Minibinder mutants against an acyloxyacyl hydrolase

The site on this Ignavibacterium sp. protein posed a problem of shape. Its helical and strand surfaces were rich in leucine, isoleucine and phenylalanine, which offer much greasy area to bury but few directional bonds to fix a partner in place. Every structure and binding effect described here was a computational prediction, not a measurement.

Target sequence, possibly a single domain: MKDSISESIQRLIIILLLLSPYLLAQETEQESNFSIGIGNSLYNNIKTNQLIIFYKLNELSPNIGDFNINSDANFELISINSSRIMVVGFVPMLRYNLHIRNVNLFFSGGIGFNFLNNHNIGTRNLGGHFIFSDMISAGIKILDSDFMSIEMSYLIRHISNAGIFDSNEGFNSQYLVFTLAI

Starting 64-residue binder, the first working design: LSEKLEKLLQKGGIILAFIYVFAENDEELEEPFNAFAAFFGITDPEERKEIFKEFKDFFDSLLQ

Predicted starting complex, target first:
């Protein structure tokens, strides 16, 4: 199937609308979080267009002071030249929240497990279809109301096989991320 | 829909929607689906293959 980006977005919207009964059918004890980010590679000689989404699966710990731990699922699309690489993964994320005057800041870090449909990203060989990710981010809460919040963050993400395979060049990315929490 | 597919949709239908929309062929679609399904406990390859077919047929029908 060969789609333009606009057609892909239209199909996504239709599917999400039609899936809403299933997305709303199960009661949840926890706040729902959805993030979408756009980014590129951190390498000067490798030009990419990248998309990442995060969806919170579980709250792994209650808040302990200003810290909490959640587990997220991620989908990552990396477009380079005429090829696309999809990465699907799961990441426990440690979050630290900081209140300064009227500004809500946060910092996050996590190490995740990912599968990708191609073991090369341009000239960089990741060595296999199973890779690890590590991420750090910093952000601010730009809207905080009784029923929703919106956050913006800067994310640095590294994926690699951690030396499990013979070739392990890794891949570094940056993203601007928006998060909706309800 | 099967009970297992409904559970996958409830747990991460958003991720499944992204996988479906951005995969260019069935091979690109099935690999990420298998990773997602295995995370939620569907580890039997034969079972995953049946649920994958159900998933693809369902999403195809949503776009008709």
């Amino acid at each position: 199937m060969k789609d333009s980006i606009s057609e892909s977005i239209q199909r996504l919207i239709i599917i999400l609308l039609l899936l809403s009964p299933y997305l709303l059918a199960q009661e949840t004890e926890q706040e729902s979080n959805f993030s979408i980010g756009i980014g590129n590679s951190l390498y000067n000689n490798i030009k990419t267009n990248q998309l990442i989404i995060f969806y919170k699966l579980n709250e792994l710990s209650p808040n302990i002071g200003d810290f909490n731990i959640n587990s997220d699922a991620n989908f990552e699309l990396i477009s380079i030249n005429s090829s696309r690489i999809m990465v699907v993964g799961f990441v426990p994320m440690l979050r630290y929240n900081l209140h300064i005057r009227n500004v809500n800041l946060f910092f996050s870090g996590g190490i995740g497990f990912n599968f990708l449909n191609n073991h090369n990203i341009g000239t960089r060989n990741l060595g296999g279809h199973f890779i690890f990710s590590d991420m750090i981010s910093a952000g601010i809460k730009i809207l905080d109301s009784d029923f929703m919040s919106i956050e913006m963050s800067y994310l640095i993400r590294h994926i690699s096989n951690a030396g499990i395979f013979d070739s392990n060049e890794g891949f570094n990315s940056q993203y601007l991320v928006f998060t909706l929490a309800i | 829909l099967s009970e297992k597919l409904e559970k996958l949709l409830q747990k991460g239908g958003i991720i499944l929607a992204f996988i479906y929309v951005f995969a260019e062929n069935d091979e690109e679609l099935e690999e990420p689906f298998n990773a997602f399904a295995a995370f939620f406990g569907i580890t039997d390859p034969e079972e995953r293959k049946e649920i994958f077919k159900e998933f693809k047929d369902f999403f195809d029908s949503l776009l008709q």

Mutant 1. F36M changed binder Phe36, which lay against target Phe90 from helix 3. The predicted grip on the target tightened. Met36 kept Phe90 and also reached target Val88, perhaps because a flexible chain followed the strand surface better in this pose. The mutant became the working design.

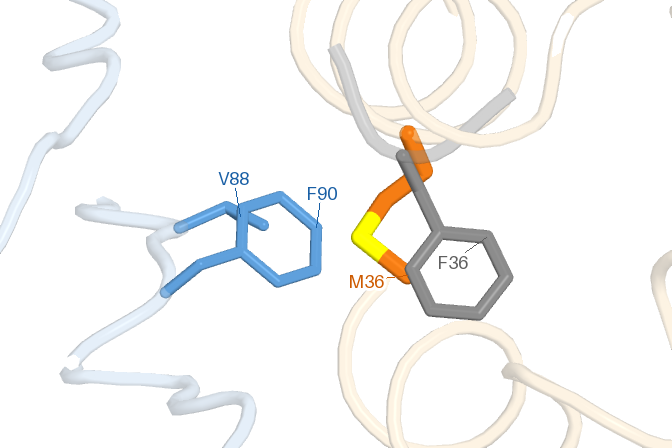
F36M beside target Val88 and Phe90, with the old side chain gray, the new one orange and target residues blue. In every panel, a dashed line is a polar contact in that particular model; the text goes by what most predictions agree on, which may be fewer bonds.

Mutant 2. Q10R and I14Y changed binder Gln10, which grazed target Tyr22, Ala25, Gln26 and Tyr55, and binder Ile14, which nestled against target Leu23, Phe34 and Tyr55. Predicted affinity went down. The mutant could not be placed reliably, so there were no contacts to explain the loss, and it was dropped.

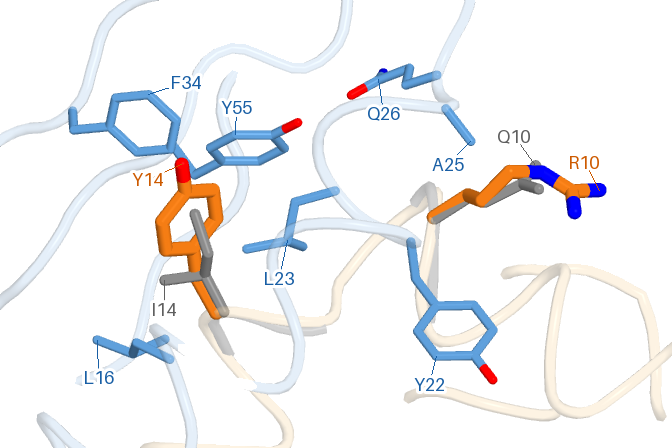
I14Y and Q10R laid onto the earlier pose, near target Leu23, Gln26, Phe34 and Tyr55.

Mutant 3. I15T and P32F altered binder Ile15, next to target Ala73, Asn74 and Phe75, and binder Pro32, next to target Val88. Together they boosted predicted binding. Thr15 hydrogen-bonded to target Tyr55, while Phe32 spread over target Met86, Val88, Phe115, Leu116 and Asn117. Either the polar anchor or the extra buried surface could have helped, and both were carried forward.

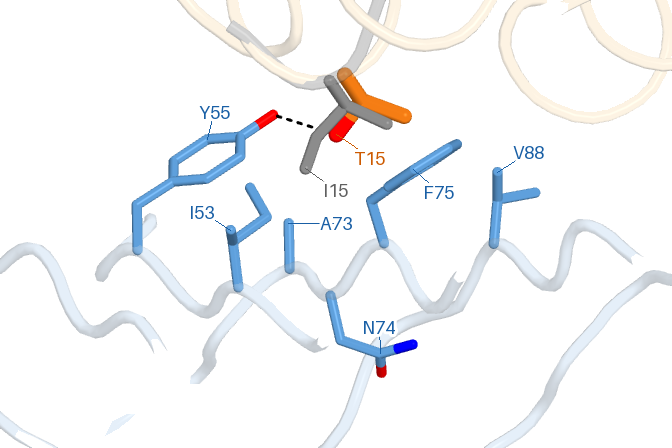
I15T among target Tyr55, Ala73, Phe75 and Val88.

Mutant 4. Q10R and F18A replaced binder Gln10, by then touching target Ala25, and binder Phe18, which met target Leu12, Ile53 and Phe75. The variant was predicted to bind more strongly. Arg10 still touched Ala25, Ala18 retained only Phe75, and binder Ile14 gained target Leu16. Removing the ring may have let helix 2 settle, though neither mutation was isolated. This became the working design.

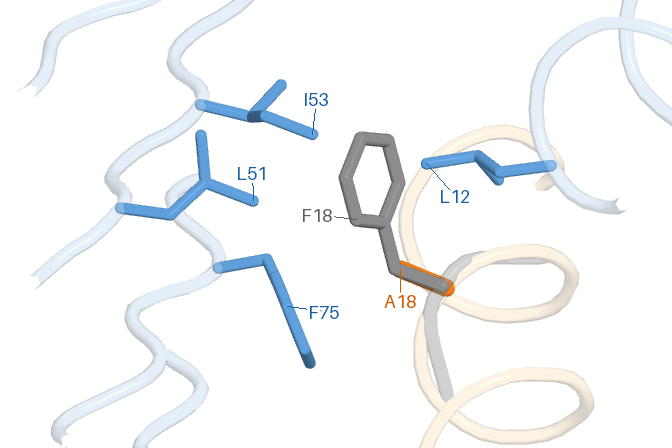
F18A facing target Leu12, Leu51, Ile53 and Phe75.

Mutant 5. I14Y and E31F changed binder Ile14, surrounded by target Leu16, Leu23, Phe34 and Tyr55, and binder Glu31, which brushed target Phe115 and Asn117. Predicted binding moved downward. Tyr14 kept the same neighbors and Phe31 rested on Phe115, but binder Thr15 lost its backbone hydrogen bond to Tyr55. The larger residue 14 may have nudged the helix. Neither mutation was kept.

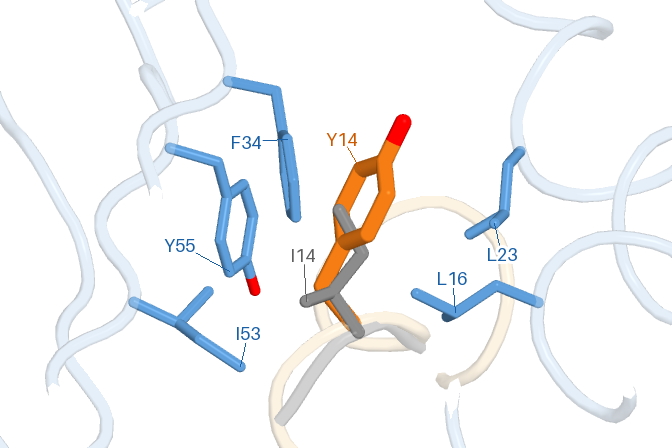
I14Y among target Leu16, Leu23, Phe34 and Tyr55.

Mutant 6. I14W alone changed binder Ile14 in that same hydrophobic cluster. The modelled grip loosened greatly. Trp14 found no new partners, and the Thr15 backbone bond to target Tyr55 vanished again, although binder Lys11 gained one. The space apparently suited a compact branched chain better than a broad ring, so Ile14 stayed.

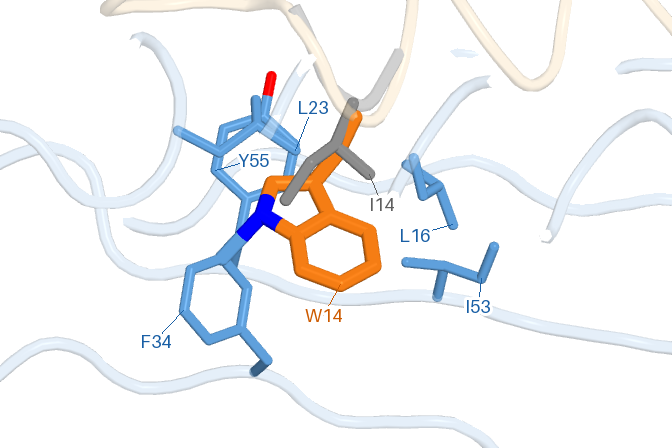
I14W among target Leu16, Leu23, Phe34 and Tyr55.

Mutant 7. E31F and M36F changed binder Glu31, on the fringe of target Phe115 and Asn117, and binder Met36, on target Val88. Predicted affinity fell sharply. The new rings met target Phe115 and Phe90 respectively, but binder Thr15 lost its backbone bond to target Tyr55 and binder Ile19 left target Phe75. Added bulk on helix 3 may have unseated helix 2. The pair was set aside.

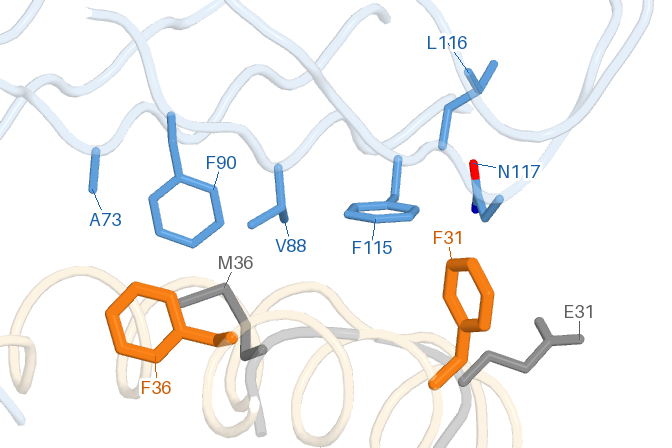
M36F and E31F near target Val88, Phe90, Phe115 and Asn117.

Mutant 8. I14Y, E31F and M36F changed binder Ile14 in its cluster, Glu31 near target Phe115 and Met36 on target Val88. The combination greatly reduced predicted binding. No trustworthy placement emerged, leaving the structural cause unknown, and the working design stood.

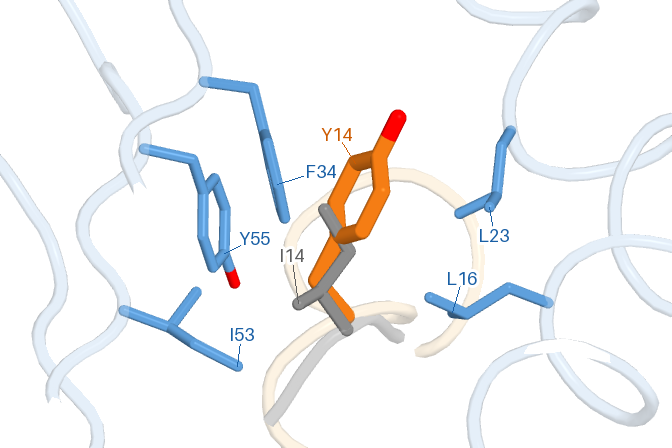
I14Y with target Leu16, Leu23, Phe34 and Tyr55.

Mutant 9. I14Y and M36F, again replacing the binder's contacts with target Phe34 and Val88 among others, were joined by D57E at binder Asp57, which had no lasting target partner. The variant was expected to bind less strongly. Tyr14 kept its neighbors, Phe36 only skimmed target Tyr55 and Val88, and Glu57 stayed clear. The Thr15 backbone bond was lost once more, consistent with crowding at binder position 14. The mutant was dropped.

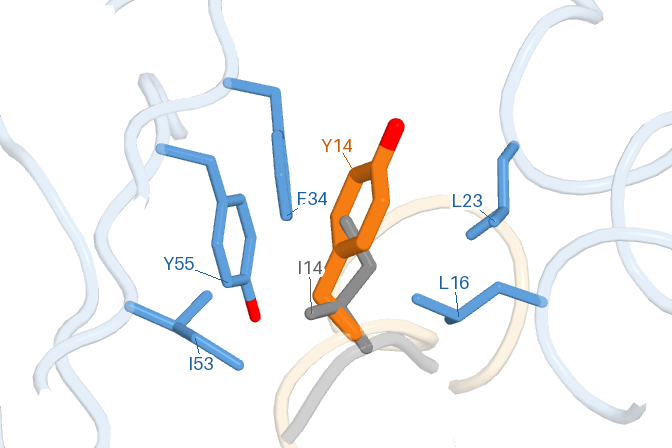
I14Y beside target Leu16, Leu23, Ile53 and Tyr55.

Mutant 10. F22M and E31L changed binder Phe22, seated among target Ser8, Leu51, Phe75 and Leu77, and the lightly engaged binder Glu31. The predicted direction was steeply downward. The binder shifted, taking Met22 to target Val88, Phe115, Leu116 and Asn117, and Leu31 to target Phe130. Thr15 lost its bonds to target Tyr55. The Phe22 ring may have been holding the helix in register, and neither mutation was kept.

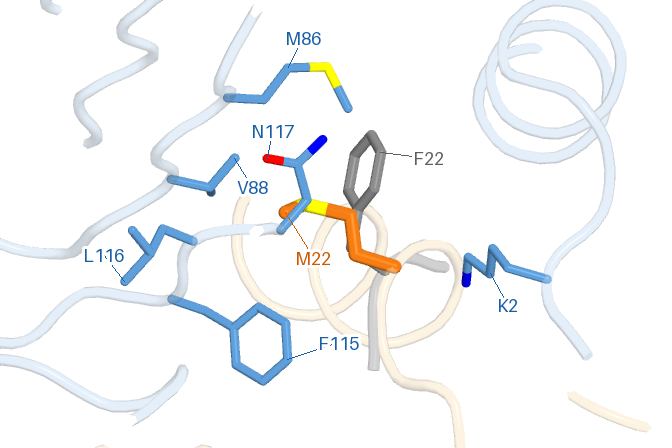
F22M, with the old binder laid onto the new pose, near target Val88, Phe115, Leu116 and Asn117.

Mutant 11. I19F changed binder Ile19, which touched target Phe75, alongside E31F and M36F at the binder residues near target Phe115 and Val88. The predicted grip tightened. In a shifted pose, Phe19 met target Ile53 and Phe75, Phe31 covered target Met86, Val88, Phe115 and Asn117, and Phe36 lay on target Tyr55 and Phe75. Binder Gly13 and Thr15 now hydrogen-bonded to target Glu31.

Only I19F separated this mutant from mutant 7, so it made the difference in this background, perhaps by favoring a pose with room for the other rings. All three mutations entered the working design.

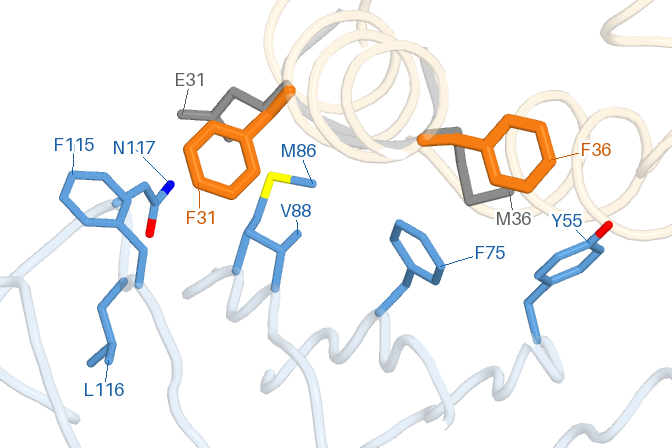
E31F and M36F, with the old binder laid onto the new pose, near target Tyr55, Phe75, Met86, Val88 and Phe115.

Mutant 12. T15F and F19L changed binder Thr15, bonded to target Glu31, and binder Phe19, against target Ile53 and Phe75. Computed affinity dropped steeply, and the binder's position became uncertain. Losing the hydroxyl, the ring or both could have been responsible. The mutant was discarded.

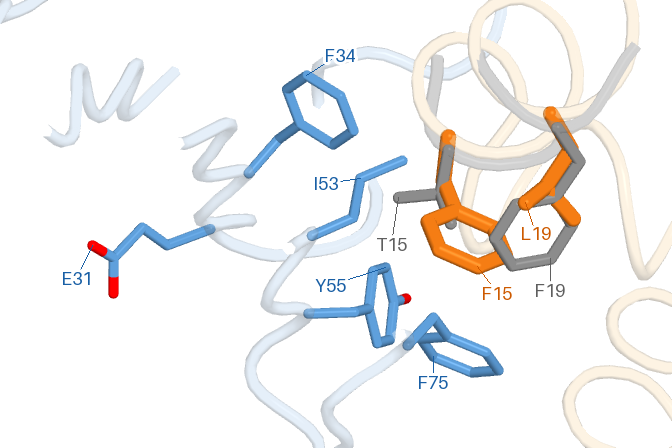
T15F and F19L near target Glu31, Phe34, Ile53 and Phe75.

Mutant 13. Y20W and L63M changed binder Tyr20 and Leu63, both on target Ile15. E28R changed binder Glu28, which touched target Leu77 and Met86 and formed a salt bridge with target Arg84. The set cut predicted binding severely and gave no dependable complex. Repulsion between the arginines was a plausible cause, but was not tested alone. None was kept.

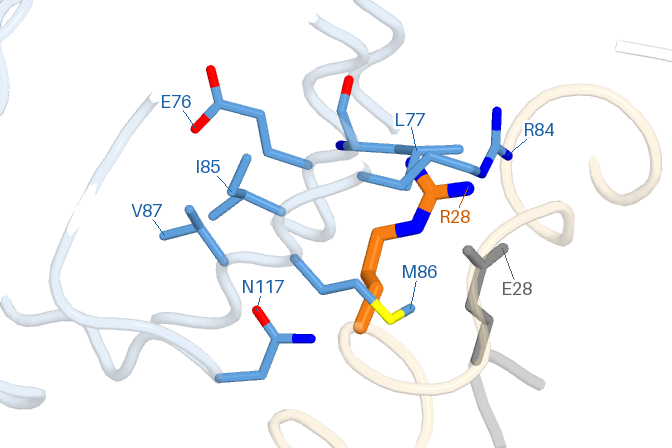
E28R laid onto the earlier pose, near target Leu77, Arg84 and Met86.

Mutant 14. R10S and G13N changed binder Arg10, against target Gln26, and binder Gly13, whose backbone bonded to target Glu31. The variant was predicted to bind more strongly. Ser10 made a backbone-to-backbone hydrogen bond with Glu31. Asn13 kept the existing bond, added one to the Glu31 backbone and touched target Leu23. This network probably secured the target loop, and both mutations were carried forward.

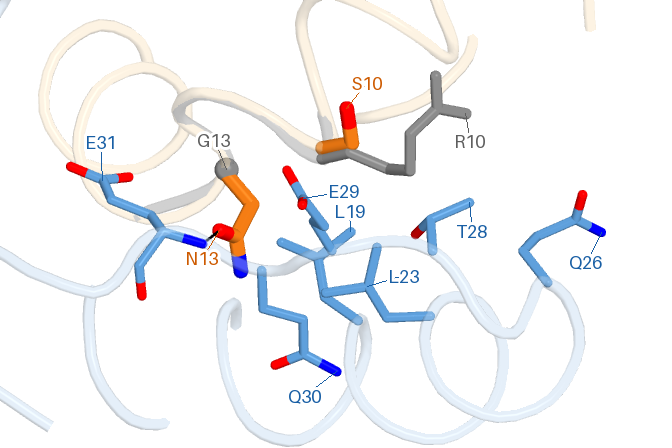
R10S and G13N beside target Leu23, Gln26 and Glu31.

Mutant 15. A18F and F19M changed binder Ala18, against target Phe34, and binder Phe19, against target Ile53 and Phe75. Predicted binding moved far downward, with no credible pose to inspect. Crowding at position 18 would fit mutant 4, while a need for the ring at 19 would fit mutants 11 and 12. The working design stood.

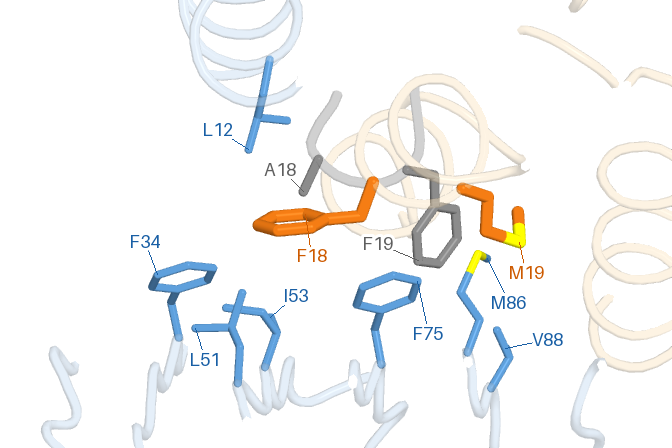
A18F and F19M near target Phe34, Ile53 and Phe75.

Mutant 16. N13D changed binder Asn13, which touched target Leu23 and hydrogen-bonded to target Glu31. The modelled grip loosened greatly. Asp13 kept Leu23 but lost the Glu31 bonds, as did binder Ser10, and binder Leu1 and Glu6 left target Tyr22. Aspartate lacks the amide's hydrogen-bond donor and brings negative charge near a glutamate, which likely explained the loss. Asn13 stayed.

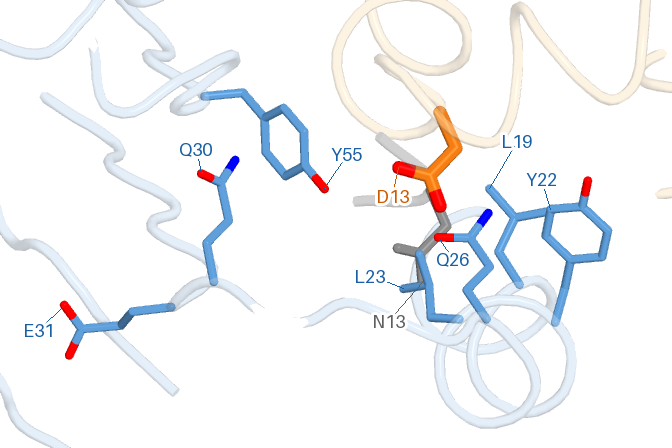
N13D near target Tyr22, Leu23 and Glu31.

Mutant 14 was the best design overall, with a confidently modelled interface and far better predicted binding than the start. Its net mutations were Q10S, G13N, I15T, F18A, I19F, E31F and P32F.

Final sequence: LSEKLEKLLSKGNITLAAFYVFAENDEELEFFFNAFAAFFGITDPEERKEIFKEFKDFFDSLLQ

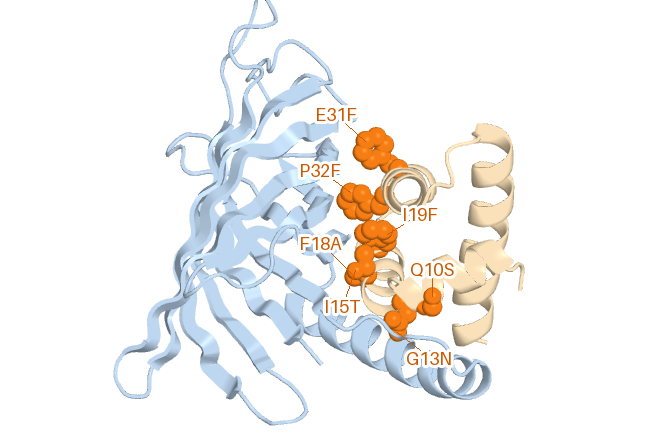
The final complex, with the target pale blue, the binder pale orange and side chains that differ from the start as orange spheres.

The predictions favored a broad hydrophobic face with polar anchors at its edges. On binder helix 2, they favored compact Ile14 and small Ala18 against target Phe34, aromatic Phe19 on target Ile53 and Phe75, and Phe22 by target Ser8 and Leu51. Binder phenylalanines 31, 32, 36 and 39 covered the strand surface around target Tyr55, Phe75, Met86 and Val88, although the pair at 31 and 36 paid off only alongside Phe19. Helix 4 supplied greasy side chains to target Ile15, Leu18 and Leu19.

The favored anchors were binder Ser10, neutral Asn13 and Thr15 at target Glu31, and acidic binder residues 24 and 28 at target Arg84. The clearest things to avoid were a large aromatic at binder position 14 and a negative charge at 13. Evidence from combined mutations also argued against bulk at 15 or 18, a positive charge at 28, and giving up the rings at 19 or 22.